A nanobody against the NifU N-terminal domain protein of Thiopseudomonas alkaliphila

A lone histidine sits on one helix of this site, offering a binder both a ring to lean on and a hydrogen-bonding partner. Around it lies a mostly helical surface where small hydrophobic side chains mix with polar and acidic ones. The target is the NIF system FeS cluster assembly NifU N-terminal domain-containing protein from Thiopseudomonas alkaliphila, and the binder is a 118-residue nanobody. All structures and binding effects here are computed, not measured.

Target sequence: MGHAMPTPTTINALQLTKHYAAQVRRDKTLTLEPPNSLLRTELQVPDVPGTQLTLEAHIVKGKLQALGYRIRSCSLGQAALGILLQYHQGLTLAQLTQAQQQLTDVLAGTLTDVSQLIWPELALFADAVTLTERHPVALLPFNGLIQLFTQAQTQELSANPSLT

Starting nanobody: QVQLQESGGGLVQAGGSLRLSCAASAAIFRNYPMGWYRQAPGKERAAAAAALLNGDTLAADSVKGRFTISRDNAKNTVYLQMNSLKPEDTAVYYCAALRLGSRYKEYWGQGTQVTVSS

Here is the predicted structure of the unmutated complex.
């Protein structure tokens, strides 16, 4: 991974956004045994043509163990996935839902105190408040992974009816 | 009140080493990527190295391979290990909490002088 510092005199939110976006530039495909234990979803943003996301996940007992991805999006979507990736080990649906709601609130301009964020890097999206057309792109990786957690819960309930 | 405090600067001969330290308040250290900037005489302040919250590090091309930044989470301290020092590294070194977005505060230390003699 290239972690070279930019030549400019400062490190700012744009450069940090590019750093996180670069983490997901190369696709990552999961291989799992048995192969049918892998959860997968494909998503698009209808109003942003060309935005595509494929997510793969291995979720065990409500905790994310592995995350695969292929993303085509602007840098906001790529950075959102990059931040999610750095927190993905052991991630629960509750934590993911909190992060998704907090990102929504940062994008709306209503959450501005970094100390309230479960993941301080979500603050990077405060500069995108006025880019309302891009907000769904930034949320896409979170919403996609929530879908996979929902699939995992449905499979767990079917396999163990006593949890119902 | 001082929220970032540098130490460890001084005079060293070319080829030598120094380690800079920056003690930060817990609130700053926990929530901000930390970095080192430097300002050589007659030049603009420039980023030298940064340590992100996830442990990733960034370094300017001019110091890559010679400077290593690290974090000690137990002490809320970030370090800059400077090896193979050159006279061109002579500068005031500033610890900084990197700005995450235009709406967030920027925090700087007071600076520590590093002088590399030939």
């Amino acid at each position: 991974m290239g972690h070279a510092m930019p030549t400019p005199t400062t490190i700012n939110a744009l450069q940090l956004t590019k750093h996180y976006a670069a983490q997901v530039r190369r696709d990552k495909t999961l291989t799992l045994e048995p192969p049918n234990s892998l959860l997968r979803t494909e998503l698009q943003v209808p109003d942003v043509p060309g935005t595509q996301l494929t997510l793969e996940a291995h979720i065990v007992k409500g905790k994310l163990q592995a995350l695969g991805y292929r993303i085509r999006s602007c840098s906001l979507g790529q950075a959102a996935l990059g931040i999610l990736l750095q927190y993905h080990q052991g991630l629960t649906l509750a934590q993911l839902t909190q992060a998704q709601q907090q990102l929504t609130d940062v994008l709306a301009g209503t959450l501005t105190d970094v100390s309230q964020l479960i993941w301080p890097e979500l603050a990077l999206f405060a500069d995108a408040v006025t880019l309302t057309e891009r907000h769904p792109v930034a949320l896409l990786p979170f919403n996609g992974l929530i879908q996979l957690f929902t699939q995992a819960q449905t499979q767990e309930l079917s396999a163990n009816p006593s949890l119902t | 009140q001082v929220q970032l405090q540098e130490s460890g600067g001084g005079l060293v001969q070319a080829g030598g080493s120094l380690r800079l330290s920056c003690a930060a308040s817990a609130a700053i250290f926990r929530n901000y990527p930390m970095g080192w900037y430097r300002q050589a005489p007659g030049k603009e302040r420039a980023a030298a190295a940064a340590a992100l919250l996830n442990g990733d590090t960034l370094a300017a091309d001019s110091v890559k391979g010679r400077f290593t930044i690290s974090r000690d989470n137990a002490k809320n301290t970030v370090y800059l290990q400077m090896n193979s020092l050159k006279p061109e590294d002579t500068a005031v070194y500033y610890c900084a909490a990197l700005r995450l977005g235009s709406r967030y505060k920027e925090y700087w230390g007071q600076g520590t002088q590093v002088t590399v003699s030939s």

Numbering runs sequentially along each chain, not by an antibody scheme. In the starting model, the binder's CDR2 sets L52 and D56 against that histidine, target H19, while L53 meets target P120 and E121, and N54 meets Q86. From CDR1, N31 and Y32 rest on target V114. CDR3 lays L100 and Y104 around target A123 and hydrogen bonds to D127 through S102. Framework residues touch the target's T9 to I11.

We begin with L100→A, which computationally binds far worse than the starting design. The leucine lies against target A123 and L124, and with alanine the model cannot place the binder reliably. A methyl group is probably too short to cover that hydrophobic patch. The starting design remains the running best.

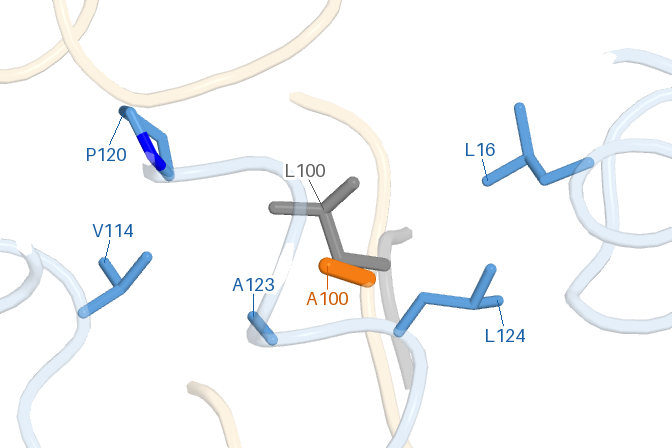
L100→A near target A123 and L124, with the old side chain in gray, the new one in orange and target residues in blue. In every panel, a dashed line is a polar contact in that particular model; only those that persist from model to model count as bonds in the text.

The next step, N31→R/A59→L, leaves predicted binding about as it is. R31 gives up the asparagine's contact with target V114, rests on S115, and hydrogen bonds to the backbone of S115 and L117. Position 59 stays clear of the target with either residue. New hydrogen bonds need not bring a net gain, and neither swap is kept.

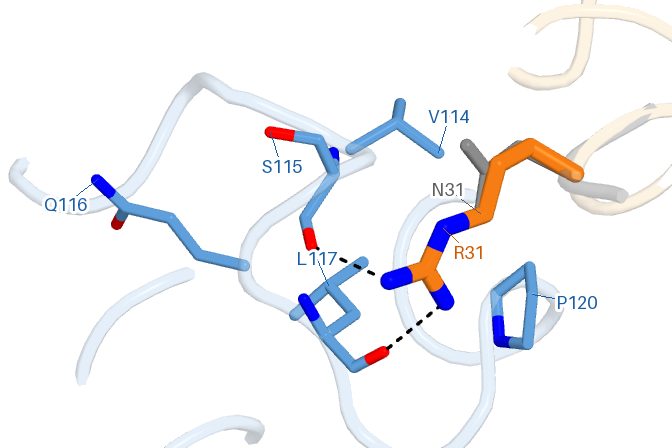
N31→R beside target V114, S115 and L117.

For N54→S/G101→R, the binding outlook is strongly negative. N54 had a hydrogen bond to target Q86, and G101 only grazed A13 and D127, but the variant has no dependable pose to compare. Serine may fall short of Q86, or arginine may crowd a loop position that needs glycine. Both are dropped.

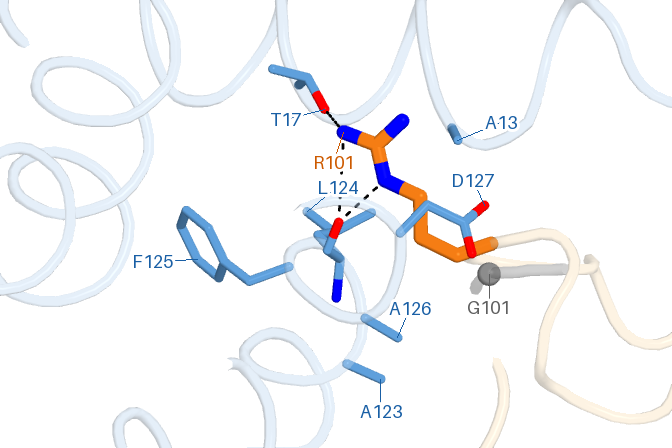
G101→R near target A13 and D127.

The binder carrying L53→M/D56→G is predicted to bind worse than the running best, and is set aside. Its placement becomes uncertain. The swaps alter the side chain on target P120 and E121 and remove the carboxylate that hydrogen bonds to H19, so either could be responsible.

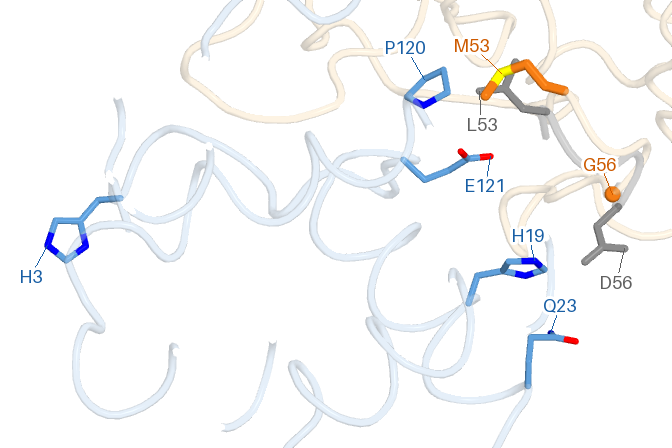
L53→M/D56→G with target H19, P120 and E121.

N31→F/L53→V weakens modelled binding severely. The original residues touch target V114 and the P120/E121 pair, respectively, and no convincing complex forms without them. Valine may not reach as far as leucine, though the bulky ring at 31 could also be at fault. The running best stands.

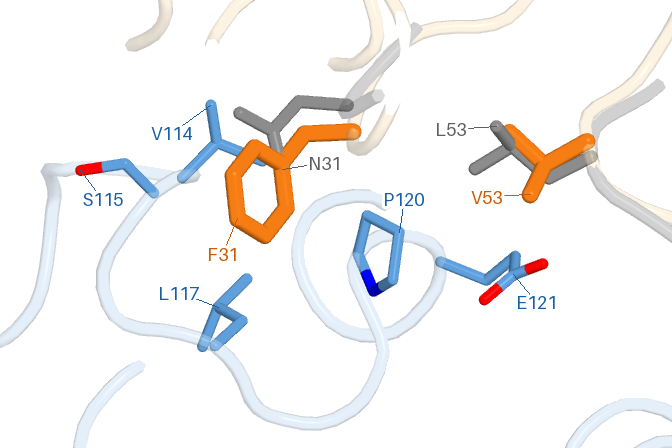
N31→F/L53→V with target V114, P120 and E121.

With L100→F/R103→G, the predicted effect is neutral. The pose shifts, and F100 adds target L16, P120 and E121 to the leucine's A123 and L124. Position 103 is only lightly engaged before and after, while the binder's A47 loses target I11 and L53 loses E121. There is evidently room for a ring at 100, but the pair is not carried forward.

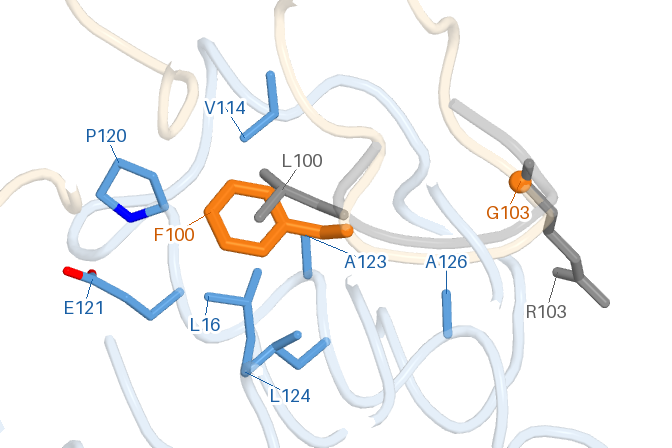
L100→F/R103→G among target L16, P120, A123, L124 and A126.

Computationally, R103→L performs much like the running best. The arginine skims target G109, T112, A126, D127 and V129, whereas leucine settles on T112 and the neighboring binder Y104 loses A126. The positive charge appears dispensable here, but with nothing gained, R103 stays.

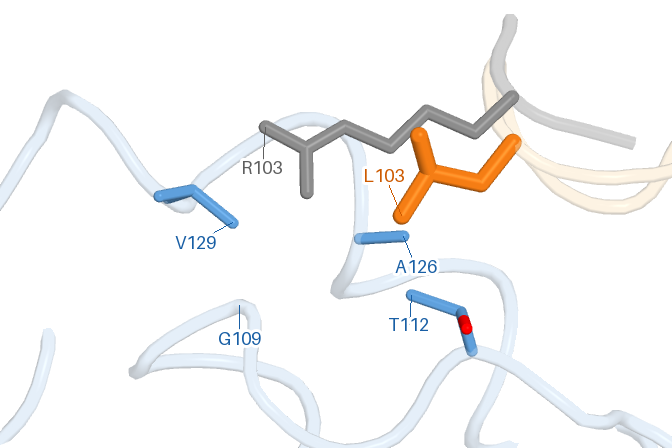
R103→L near target G109, T112, A126 and V129.

What Y32→I/Y104→F does to predicted binding is weaken it greatly. Both tyrosines lean on target V114, and Y104 also covers T112, A123 and A126. The variant yields no trustworthy pose, so we cannot tell whether the ring at 32 or the hydroxyl at 104 is missed more. Both tyrosines remain.

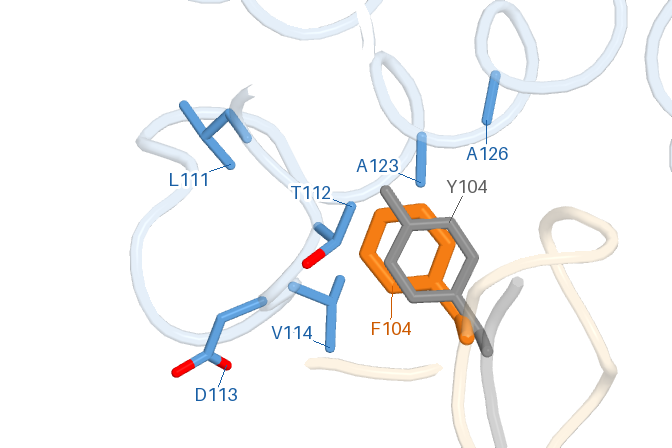
Y104→F beside target T112, V114, A123 and A126.

The outlook for L52→A/L100→Y is favorable, and this design becomes the running best. Y100 retains target A123 and L124 and extends to V114. A52 gives up H19 and just brushes L16 and Y20. As the pose shifts, binder P33 gains target L16, A50 gains I11 and D56 hydrogen bonds to Q23, although the S102 side chain lets go of D127. Wider coverage by the tyrosine is a plausible cause, but the swaps arrive together and neither can take sole credit.

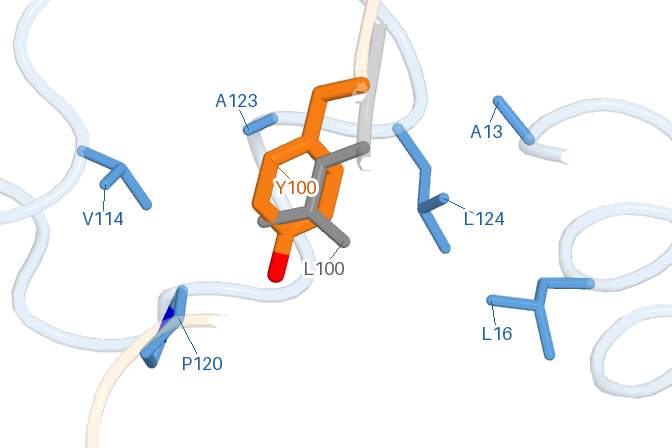
L100→Y among target L16, V114, A123 and L124.

In the calculation, N31→R/L53→F binds far worse than the new running best and is discarded. The contacts with target V114, P120 and E121 give way to an unresolved pose. Because R31 was tolerated earlier, albeit in another background, suspicion falls mainly on F53, whose ring may not fit against P120.

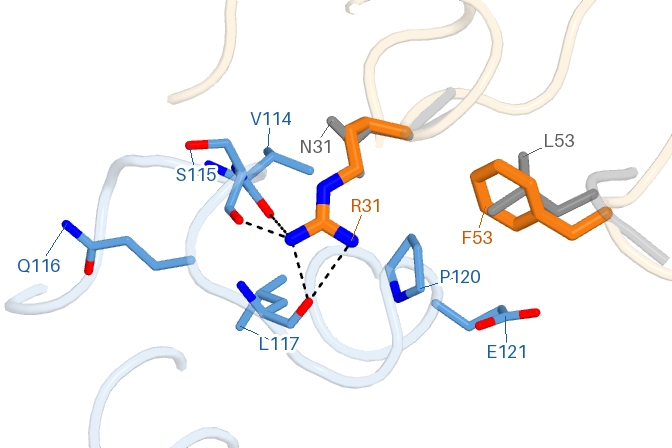
N31→R/L53→F with target V114, S115, P120 and E121.

N31→M/L53→K also cuts predicted binding sharply, and is not kept. One might expect lysine to pair with target E121, but the model finds no settled arrangement to support that. The leucine's hydrophobic fit on P120 may matter more, though M31 replaces a V114 contact and clouds the comparison.

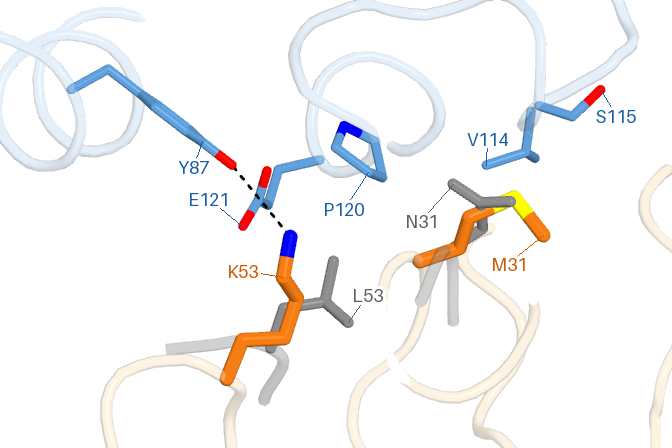
N31→M/L53→K with target V114, P120 and E121.

For Y32→T/Y100→I, the forecast is a large loss. Two rings that touch target V114 become shorter, beta-branched side chains, and the binder no longer docks convincingly. Isoleucine may cover A123 and L124 poorly, but this is also another setback involving Y32. The running best is unchanged.

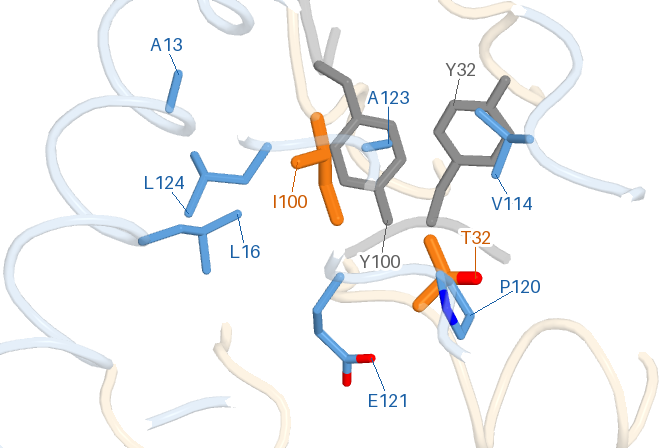
Y32→T/Y100→I around target V114, A123 and L124.

N54→K is computed to bind comparably to the running best. Lysine trades the hydrogen bond to target Q86 for a longer contact along Q86 and Y87. The pose shifts, bringing Y100 onto target P120 and restoring the S102 side-chain bond to D127, while binder A47, L58 and R103 lose their holds on T10, I11 and G109. Gains and losses seem to cancel, and the swap is not adopted here.

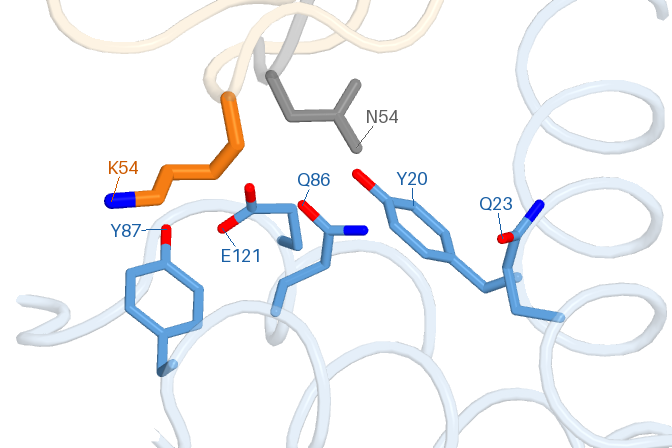
N54→K beside target Q86 and Y87.

A52→L/N54→K strengthens predicted binding, and both swaps enter the running best. K54 again lies along target Q86 and Y87, and L52 now sits properly on L16 and H19, where alanine hardly reached the surface. In the shifted pose Y100 gains P120 and E121 and S102 regains its side-chain bond to D127, while P33 loses L16, L53 loses E121 and D56 loses Q23. Since K54 alone is neutral, refilling position 52 probably makes the difference, at least alongside the lysine.

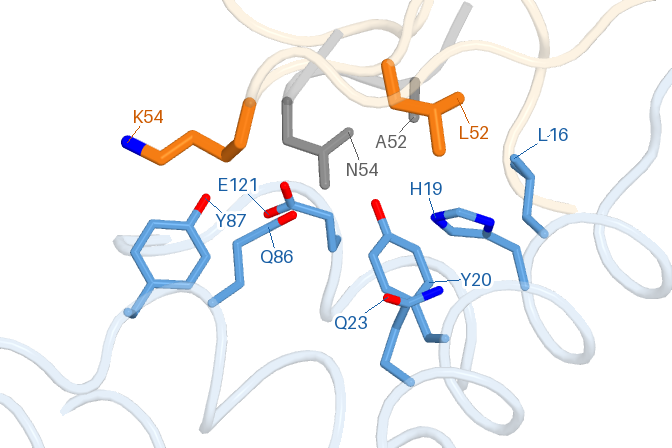
A52→L/N54→K with target L16, H19, Q86 and Y87.

L98→F/S102→R looks neutral for modelled binding. F98 touches target I11 just as leucine does. R102 keeps the backbone hydrogen bond to D127 but loses the one from the side chain, and no salt bridge replaces it. Elsewhere, binder A47 gains a backbone bond to target T9 and L52 loses L16. Neither swap is retained.

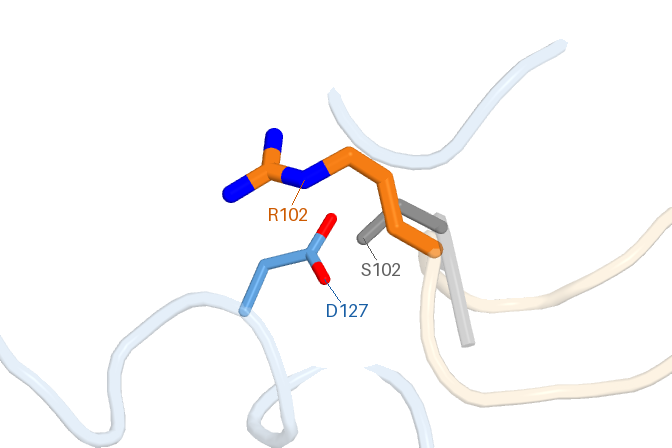
S102→R beside target D127.

The binder with L52→W/D56→N is predicted to fare far worse than the running best, and is dropped. W52 still touches target L16 and H19, and N56 still touches H19, but the hydrogen bond to the histidine is gone. Binder N31 gains target P120 and Y37 loses T10. The missing carboxylate or the bulk of the indole could be to blame, although these modest contact changes do not fully explain so large a fall.

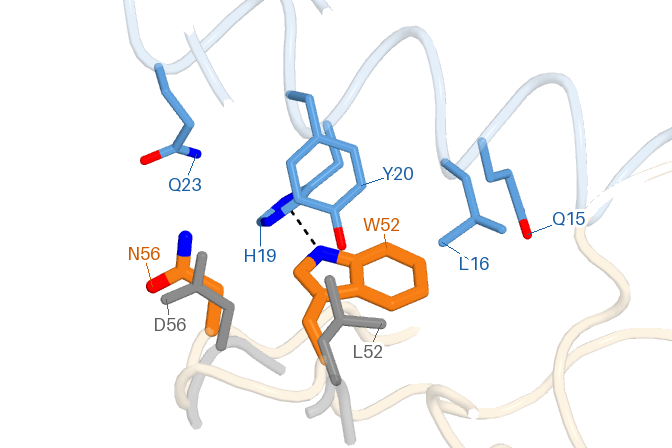
L52→W/D56→N against target L16 and H19.

L52→F improves predicted binding and becomes the running best. Phenylalanine meets the same target residues as leucine, L16 and H19, and its flat face may fit them more closely. Binder L98 and Y100 now close on L16 too, and Y104 hydrogen bonds to the backbone of target T112. This apparently outweighs the loss of Y37 on target T10 and L58 on I11.

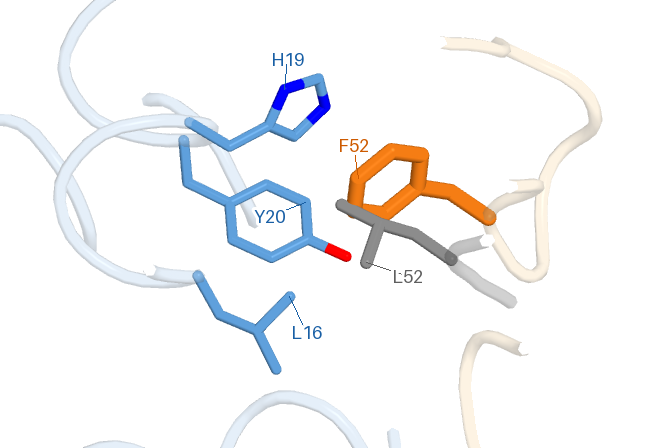
L52→F against target L16, H19 and Y20.

That design is the best overall. It differs from the start by L52→F/N54→K/L100→Y and is predicted to bind far better, with a confidently modelled interface.

Final nanobody: QVQLQESGGGLVQAGGSLRLSCAASAAIFRNYPMGWYRQAPGKERAAAAAAFLKGDTLAADSVKGRFTISRDNAKNTVYLQMNSLKPEDTAVYYCAALRYGSRYKEYWGQGTQVTVSS

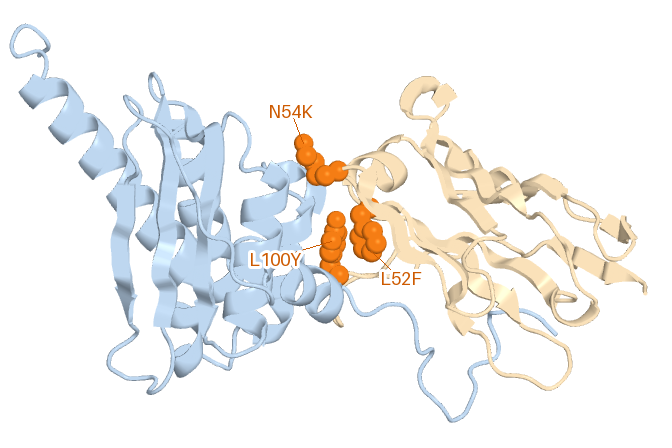
The final complex, with the target in pale blue, the binder in pale orange and the side chains that differ from the start as orange spheres.

What the predictions favor is hydrophobic coverage of the target's helices, centered on binder positions 52 and 100. At 52, phenylalanine does best against target L16 and H19. At 100, the favored tyrosine spans target L16, V114, P120, E121, A123 and L124. Around these, the predictions support keeping L53 on target P120, the hydrogen bond from D56 to H19, and Y104 over V114, A123 and A126, as well as Y32. Every variant that changes one of those four does worse, though always with a second swap present.

The edges seem more forgiving. Position 54 takes asparagine or lysine by target Q86, and 103 takes arginine or leucine. Position 102 holds D127 through its backbone with either serine or arginine, though only serine adds a side-chain bond. The clearest thing to avoid is trimming position 100 to alanine. Isoleucine there, tryptophan at 52 and arginine at 101 are suspect on paired evidence only, and placing a positive charge near target E121 or D127 brings no predicted gain in the designs tried.